# Designing an antibody Fv against the toxin RelE

The target is the bacterial addiction module toxin RelE: MRVIALSTLKACWENNQALMDAREPALAWYRHVQKANWSTPADVKRDFRNASILRDGRVVFNIAGNKYRLVVWINYAYRVVYIRFIGTHAQYDAIDAQTI

The starting Fv, with VH and VL each numbered sequentially: VH: QVQLQETGGGLVQPGGSMKISCVTSGFTFSDYYMSWVRQSPGKGLEWVAEIASKAYGGTTYYAPSVKGRFTVSRDDSQNMVYLQMNNLRAEDTGIYYCAQSRGPFEGMNYWGQGTTVTVSS VL: DIVLTQTPLTLPVSPGQRATISCRASQSDLGPIMIIINWYQQKPGQPPKLLVHANKNLHSGVPARFSGSGSGTDFTLTIHPVEPEDFATYYCQQHFKNRYTFGGGTKLEIK

In silico complex, binder last:
Amino acid sequence: MRVIALSTLKACWENNQALMDAREPALAWYRHVQKANWSTPADVKRDFRNASILRDGRVVFNIAGNKYRLVVWINYAYRVVYIRFIGTHAQYDAIDAQTI
Amino acid sequence: QVQLQETGGGLVQPGGSMKISCVTSGFTFSDYYMSWVRQSPGKGLEWVAEIASKAYGGTTYYAPSVKGRFTVSRDDSQNMVYLQMNNLRAEDTGIYYCAQSRGPFEGMNYWGQGTTVTVSS
Amino acid sequence: DIVLTQTPLTLPVSPGQRATISCRASQSDLGPIMIIINWYQQKPGQPPKLLVHANKNLHSGVPARFSGSGSGTDFTLTIHPVEPEDFATYYCQQHFKNRYTFGGGTKLEIK
């Protein structure tokens, strides 16, 4: 999958040193997704069993166990993943994953 | 060669209704989101409505200024997108473009030439 | 809605010079959200034409003298060198909460 963009992931810990433990798990997710070939939401669940499949191409991943949430939009036809949000549980509770 | 052509514009009185159409060719229509964007001399570009690709259930989205009055639809067998406009107002006057995109963040790759809608007494 | 403010409204330049067009997005209080900007060129009597997508990626067939940059809420389109065919109006665009918004436009004019 083409992932847009790595800079969005990096902003999570580059803008807040207290979140530095997100760095390696988020980069591992990024490297995995770059090599993945997802055609359907079922493919995503096969690779990430704890991912939440939402409507209209939205997916929520858990990063560093349950510490961080990563919200994306996936275009399965063109093999593209847009990173919409990454943050702590508290930050995630303040957003709507379906529309962000 | 990607082609989009809008038709059905013209003069209509306030409170009236009009349906405009966009015929497309040169791409796999069912894979694409389709948008309507309008332009007036005083307002620049204003997004009006979007219909998702078939893979995303053909979900429809509307600008607040037209929600409840306009309906976007698609016919994948004819490679066409439609905009039904009801209860038209003077502020709906403009050139209406259809545009194709791969999704909400992908940019509008190709645009038609536009059709003019004039709402005037 | 995210409001896009373009500056300047009118940009006079001579061919061969650098043109820089700014697009500023209204800030969201929702934490680290990626704003994605697309850029369009429009000439009189023509539809808009995609130049740059996803902040910095040139659309197919767009000359390398165009470049997009920026992050957060501040984005720029740069044209260097400006060619005679580049005199047009430029729009930025974003998508958030199932809606698109466009900037008000920047008219690039011959100086």

Every structure and outcome here reflects a computer model's picture of the interface rather than a laboratory measurement.

1. Problem: What does VH Y56W do to the starting design? Solution: The variant is a far poorer predicted binder. VH Tyr56, in CDR-H2, lies against target Asp56, Gly57 and Trp73 and hydrogen-bonds to the backbone of target Ile74 and Tyr76. With tryptophan, no reliable complex emerges. The larger ring lacks tyrosine's hydroxyl and probably cannot satisfy the same backbone groups.

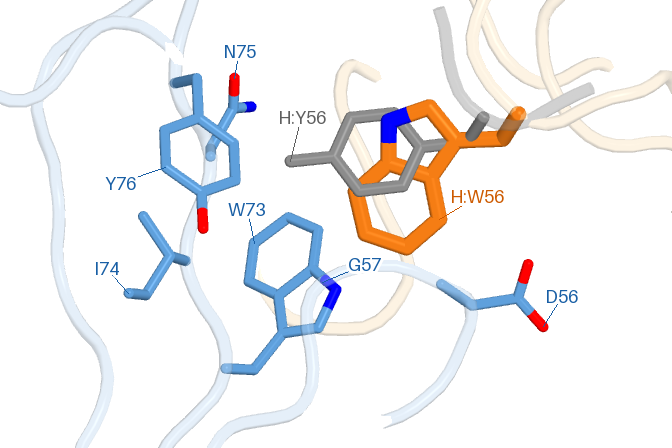
VH Y56W near target Asp56, Trp73, Ile74 and Tyr76, with the old side chain gray, the new one orange and the target's residues blue. The close-ups each come from a single predicted structure, whose polar contacts are dashed; the discussion ignores those that don't recur across predictions.

2. Problem: How does VL K97R, in CDR-L3, compare with the baseline? Solution: Predicted binding is essentially unchanged, so lysine stays. Both residues hydrogen-bond to target Thr99 backbone to backbone, a contact that should depend little on the side chain.

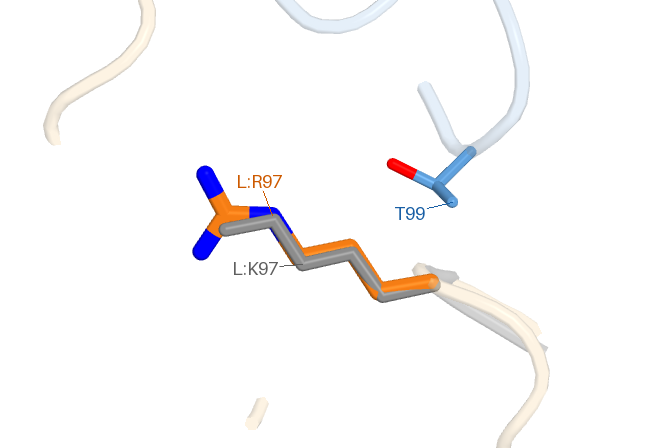
VL K97R beside target Thr99.

3. Problem: What follows from pairing VL I36K with VL N98T? Solution: The pair is expected to be a much weaker binder. In the baseline, VL Ile36 of CDR-L1 rests on target Tyr82, while VL Asn98 only grazes target Thr99. The variant cannot be placed with confidence. A positive charge near target Arg84 may be unwelcome, but neither substitution is tested alone.

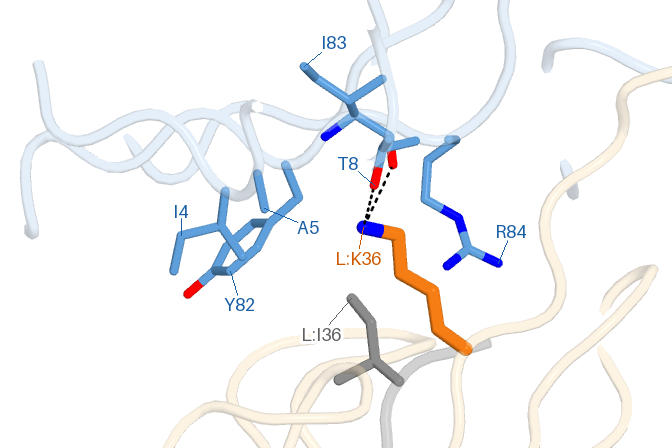
VL I36K near target Ile4, Tyr82 and Arg84.

4. Problem: How does CDR-H3 respond to VH R102Y with VH F105N? Solution: This is a far poorer predicted binder, with no dependable pose. VH Arg102 leans on target Tyr78 and bonds through its backbone to target Asn75; VH Phe105 covers target Trp73, Tyr82 and Arg84. A small, polar asparagine probably cannot replace that ring, though the new tyrosine could also be responsible.

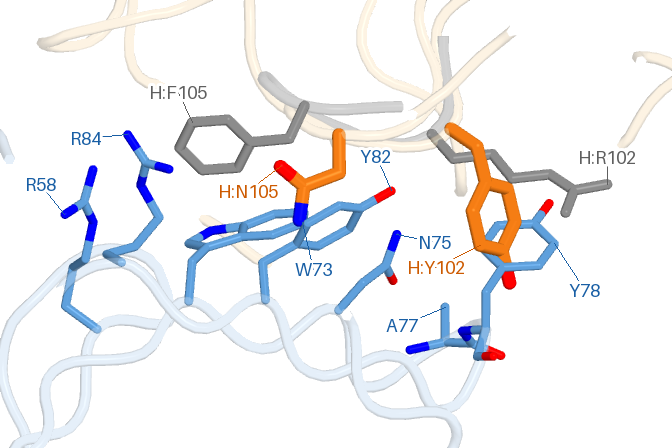
VH F105N and R102Y, laid onto the earlier design's pose, near target Trp73, Asn75, Tyr78 and Tyr82.

5. Problem: What about VH F105W alone? Solution: It is a comparable predicted binder, and the baseline stands. Tryptophan covers target Trp73, Tyr82 and Arg84 as phenylalanine does, while VH Thr59 loses its hydrogen bond to target Asp56. The site seems to accept a larger ring without rewarding it.

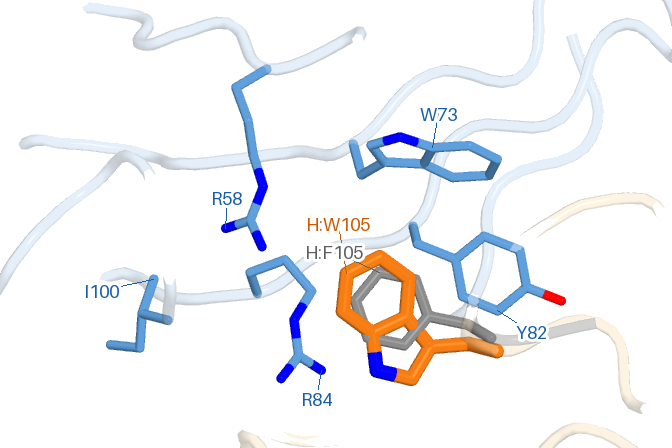
VH F105W among target Trp73, Tyr82 and Arg84.

6. Problem: What is the effect of VH P104E, VL H53Q and VL K97T together? Solution: Expect a much weaker binder. In the baseline, VH Pro104 sits against target Trp73, framework VL His53 brushes target Arg2, and VL Lys97 pairs with the backbone of target Thr99. The variant has no reliable pose. Replacing a rigid, nonpolar proline with a flexible acid is a plausible cause, but it is not isolated.

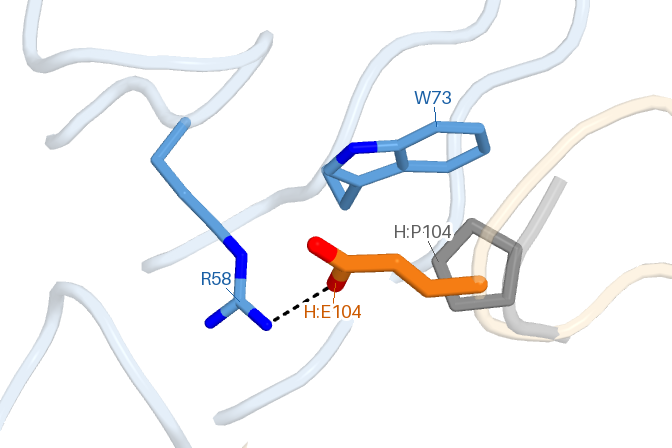
VH P104E near target Arg58 and Trp73.

7. Problem: How does a variant with VL G31F, N57D and K97N fare? Solution: It is a better predicted binder and becomes the baseline. VL Gly31 and Asn57 have no consistent target contact. In their place, Phe31 in CDR-L1 reaches the hydrophobic target Ile95, and Asp57 in CDR-L2 forms a salt bridge with target Arg2. VL Asn97 keeps the backbone bond to target Thr99. The new contacts probably account for the gain, in unknown proportions.

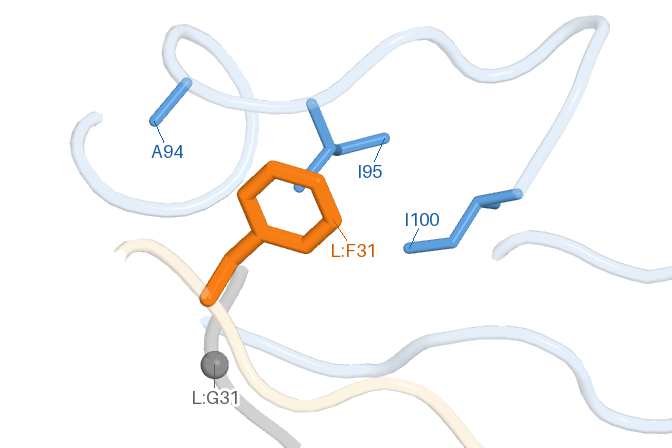
VL G31F near target Ala94, Ile95 and Ile100.

8. Problem: What happens with VH F105Y and VL I36N? Solution: This variant is expected to be a stronger binder, and both substitutions carry forward. VH Tyr105 preserves the packing on target Trp73, Tyr82 and Arg84 and adds hydrogen bonds to target Arg58 and Arg84. VL Asn36 gives up isoleucine's packing, only skimming target Tyr82 and Arg84. The added hydroxyl is the likelier source of the gain, although the pairing prevents proof.

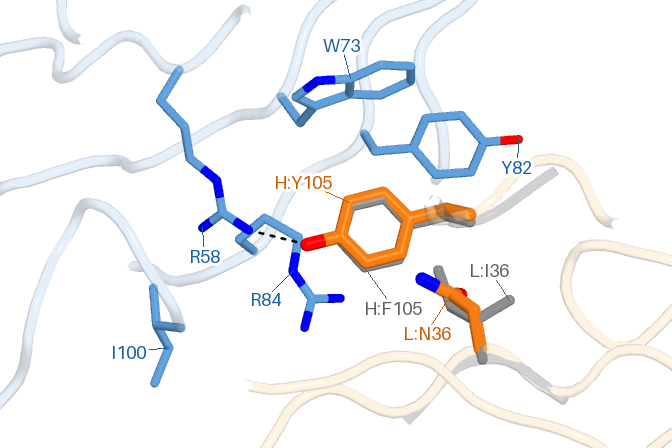
VH F105Y and VL I36N near target Arg58, Trp73, Tyr82 and Arg84.

9. Problem: Where do VH Y56R and VL F96M leave the design? Solution: They make it a far poorer predicted binder. VH Arg56 bonds to the backbone of target Asp56 and Ile74 and packs against target Asp56 and Trp73, but loses tyrosine's contacts with target Gly57 and Tyr76. VL Met96 still meets target Ile100. Elsewhere, VH Thr59 loses its bond to target Asp56 and VL Phe31 leaves target Ile95. New contacts, from VH Tyr105 to the target Ile100 backbone and from VL Asn98 to target Thr99, apparently do not compensate.

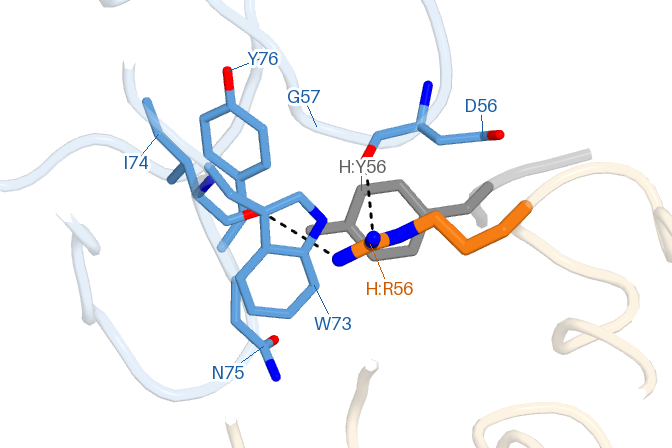
VH Y56R near target Asp56, Gly57, Ile74 and Tyr76.

10. Problem: What does VH R102A do? Solution: Predicted binding stays about level, and the substitution is not kept. Alanine still touches target Tyr78 but loses the backbone bond to target Asn75. VH Glu106 gains a hydrogen bond to that asparagine and packs against target Tyr78, while VH Tyr32 loses its bond to target Tyr78. These changes seem to cancel.

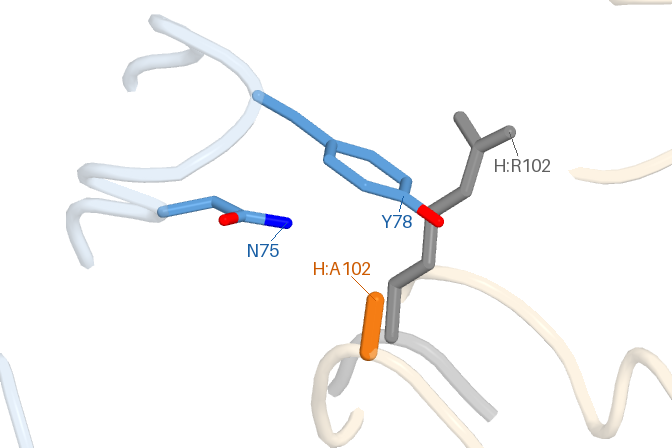
VH R102A beside target Asn75 and Tyr78.

11. Problem: How do VH Y33T, Y56L and Y105H perform together? Solution: The result is expected to be a much weaker binder, and its placement is uncertain. VH Tyr33 only brushes target Asp56 and Trp73, but VH Tyr56 bonds to the target backbone and VH Tyr105 to target Arg58 and Arg84. Leucine has no side-chain hydrogen-bonding group and histidine has a shorter reach, so either could contribute.

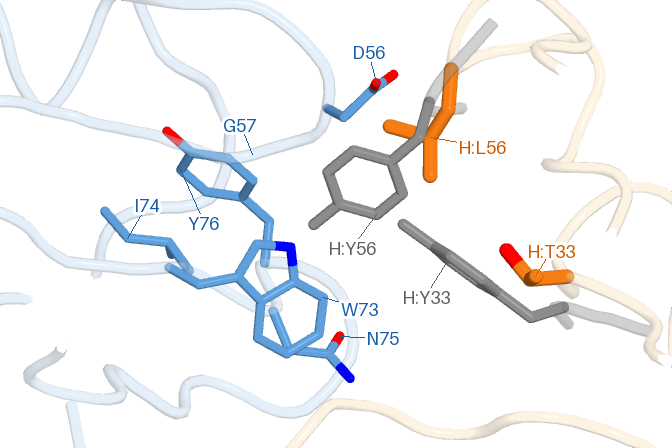
VH Y56L and Y33T, laid onto the earlier design's pose, near target Asp56, Trp73 and Tyr76.

12. Problem: What is the outcome of VH R102G? Solution: Glycine gives a better predicted binder, the new baseline. Arginine's packing on target Tyr78 disappears, as does the bond from VH Tyr32 to that residue. VH Glu106 again engages target Asn75 and Tyr78. Unlike alanine, however, glycine retains the backbone bond to target Asn75. Its flexibility may let the loop have both arrangements at once.

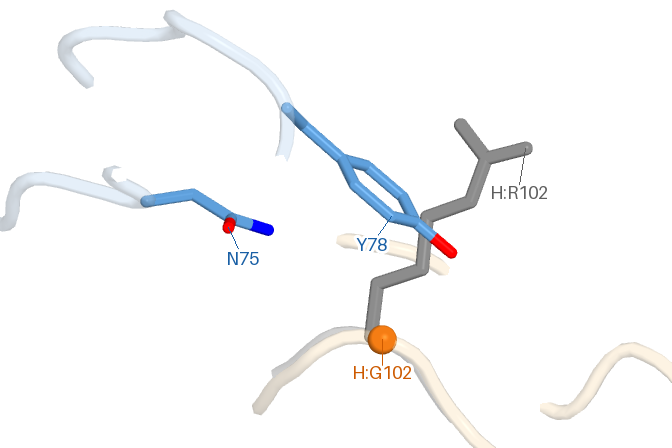
VH R102G beside target Asn75 and Tyr78.

13. Problem: How does VL F96E compare? Solution: It is a poorer predicted binder. VL Phe96, in CDR-L3, rests on target Ile100, whereas glutamate loses that contact and merely grazes target Thr99. A charged side chain appears ill suited to this hydrophobic partner.

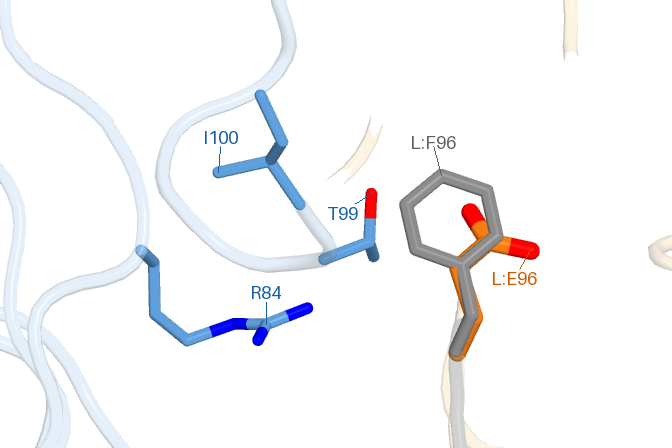
VL F96E near target Arg84, Thr99 and Ile100.

14. Problem: What comes of VH G103W? Solution: A much weaker binder is expected. VH Gly103 lightly touches target Trp73, and with tryptophan there no credible pose is found. CDR-H3 may lack room for the ring, or may need a backbone shape that glycine allows.

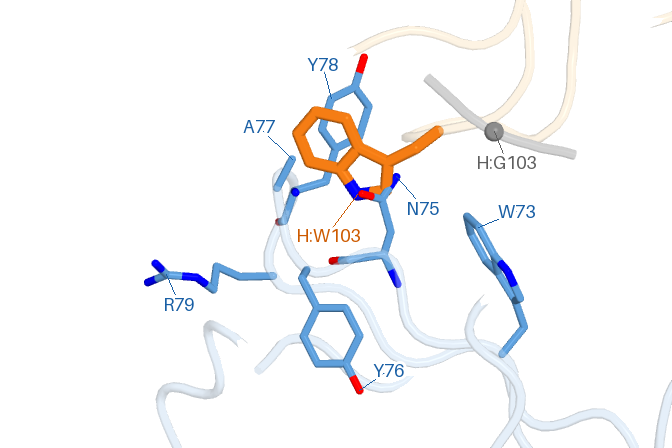
VH G103W, laid onto the earlier design's pose, near target Trp73, Asn75 and Tyr78.

15. Problem: What does VH Y56R do on its own? Solution: The variant is a poorer predicted binder. Arginine again contacts target Asp56, Trp73 and the Ile74 backbone, but loses the packing on target Gly57 and the bond to the Tyr76 backbone. Tyrosine's shape and hydroxyl seem to matter more than a charge complementing target Asp56. The drop is smaller than in variant 9, though the baselines differ, so the share of VL F96M there remains uncertain.

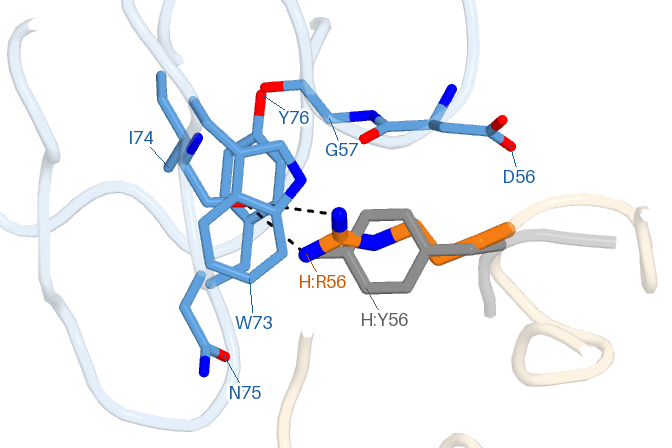
VH Y56R near target Asp56, Trp73, Ile74 and Tyr76.

16. Problem: What is the effect of VL M34V, in CDR-L1? Solution: It is expected to be a stronger binder and becomes the baseline. Like methionine, valine packs against target Arg84 and bonds to it through the backbone, but it no longer reaches target Thr8. The contacts do not explain the gain.

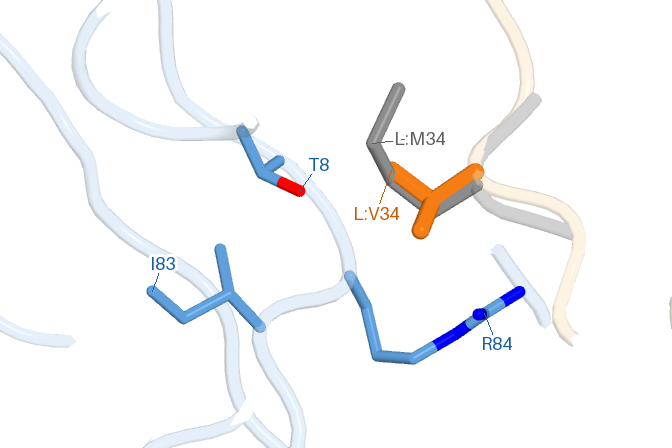
VL M34V near target Thr8, Ile83 and Arg84.

The best design overall carries VH R102G and F105Y with VL G31F, M34V, I36N, N57D and K97N. It is a far better predicted binder than the start, with a confidently modelled interface.

Its sequence is: VH: QVQLQETGGGLVQPGGSMKISCVTSGFTFSDYYMSWVRQSPGKGLEWVAEIASKAYGGTTYYAPSVKGRFTVSRDDSQNMVYLQMNNLRAEDTGIYYCAQSGGPYEGMNYWGQGTTVTVSS VL: DIVLTQTPLTLPVSPGQRATISCRASQSDLFPIVININWYQQKPGQPPKLLVHANKDLHSGVPARFSGSGSGTDFTLTIHPVEPEDFATYYCQQHFNNRYTFGGGTKLEIK

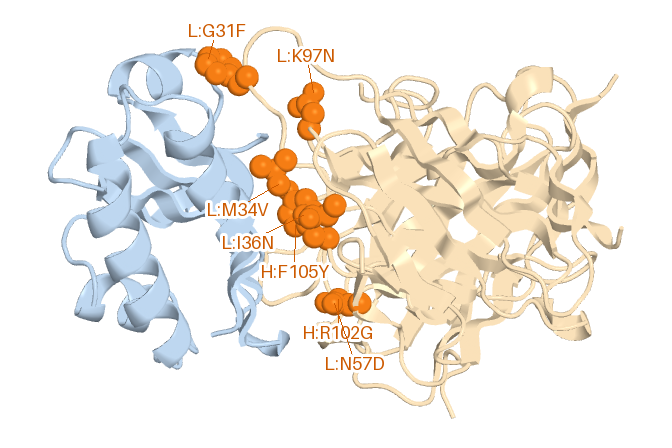
The whole final complex, with the target pale blue, the binder pale orange and side chains that differ from the start as orange spheres.

Against RelE, the predictions favor aromatic rings with well-placed hydroxyls. VH Tyr56 bonds to the backbone of target Ile74 and Tyr76, while VH Tyr105 covers target Trp73, Tyr82 and Arg84 and bonds to target Arg58 and Arg84. Around them, the favored design has VH Pro104 against target Trp73, VH Thr59 and Tyr61 bonding to target Asp56, and VH Glu106 bonding to target Asn75 and Tyr82. Glycine is preferred at VH 102 and 103.

In VL, the predictions favor phenylalanines at 31 and 96, facing target Ile95 and Ile100, a compact valine at 34 beside target Arg84, and an aspartate at 57 opposite target Arg2. Support for positions 31 and 57 comes from a combined variant. VL 97 binds through its backbone and accepts several side chains.

The predictions argue against replacing VH Tyr56, putting bulk at VH 103 or placing an acid at VL 96. Less certainly, since these occur only in combinations, they disfavor asparagine or histidine at VH 105, glutamate at VH 104 and lysine at VL 36.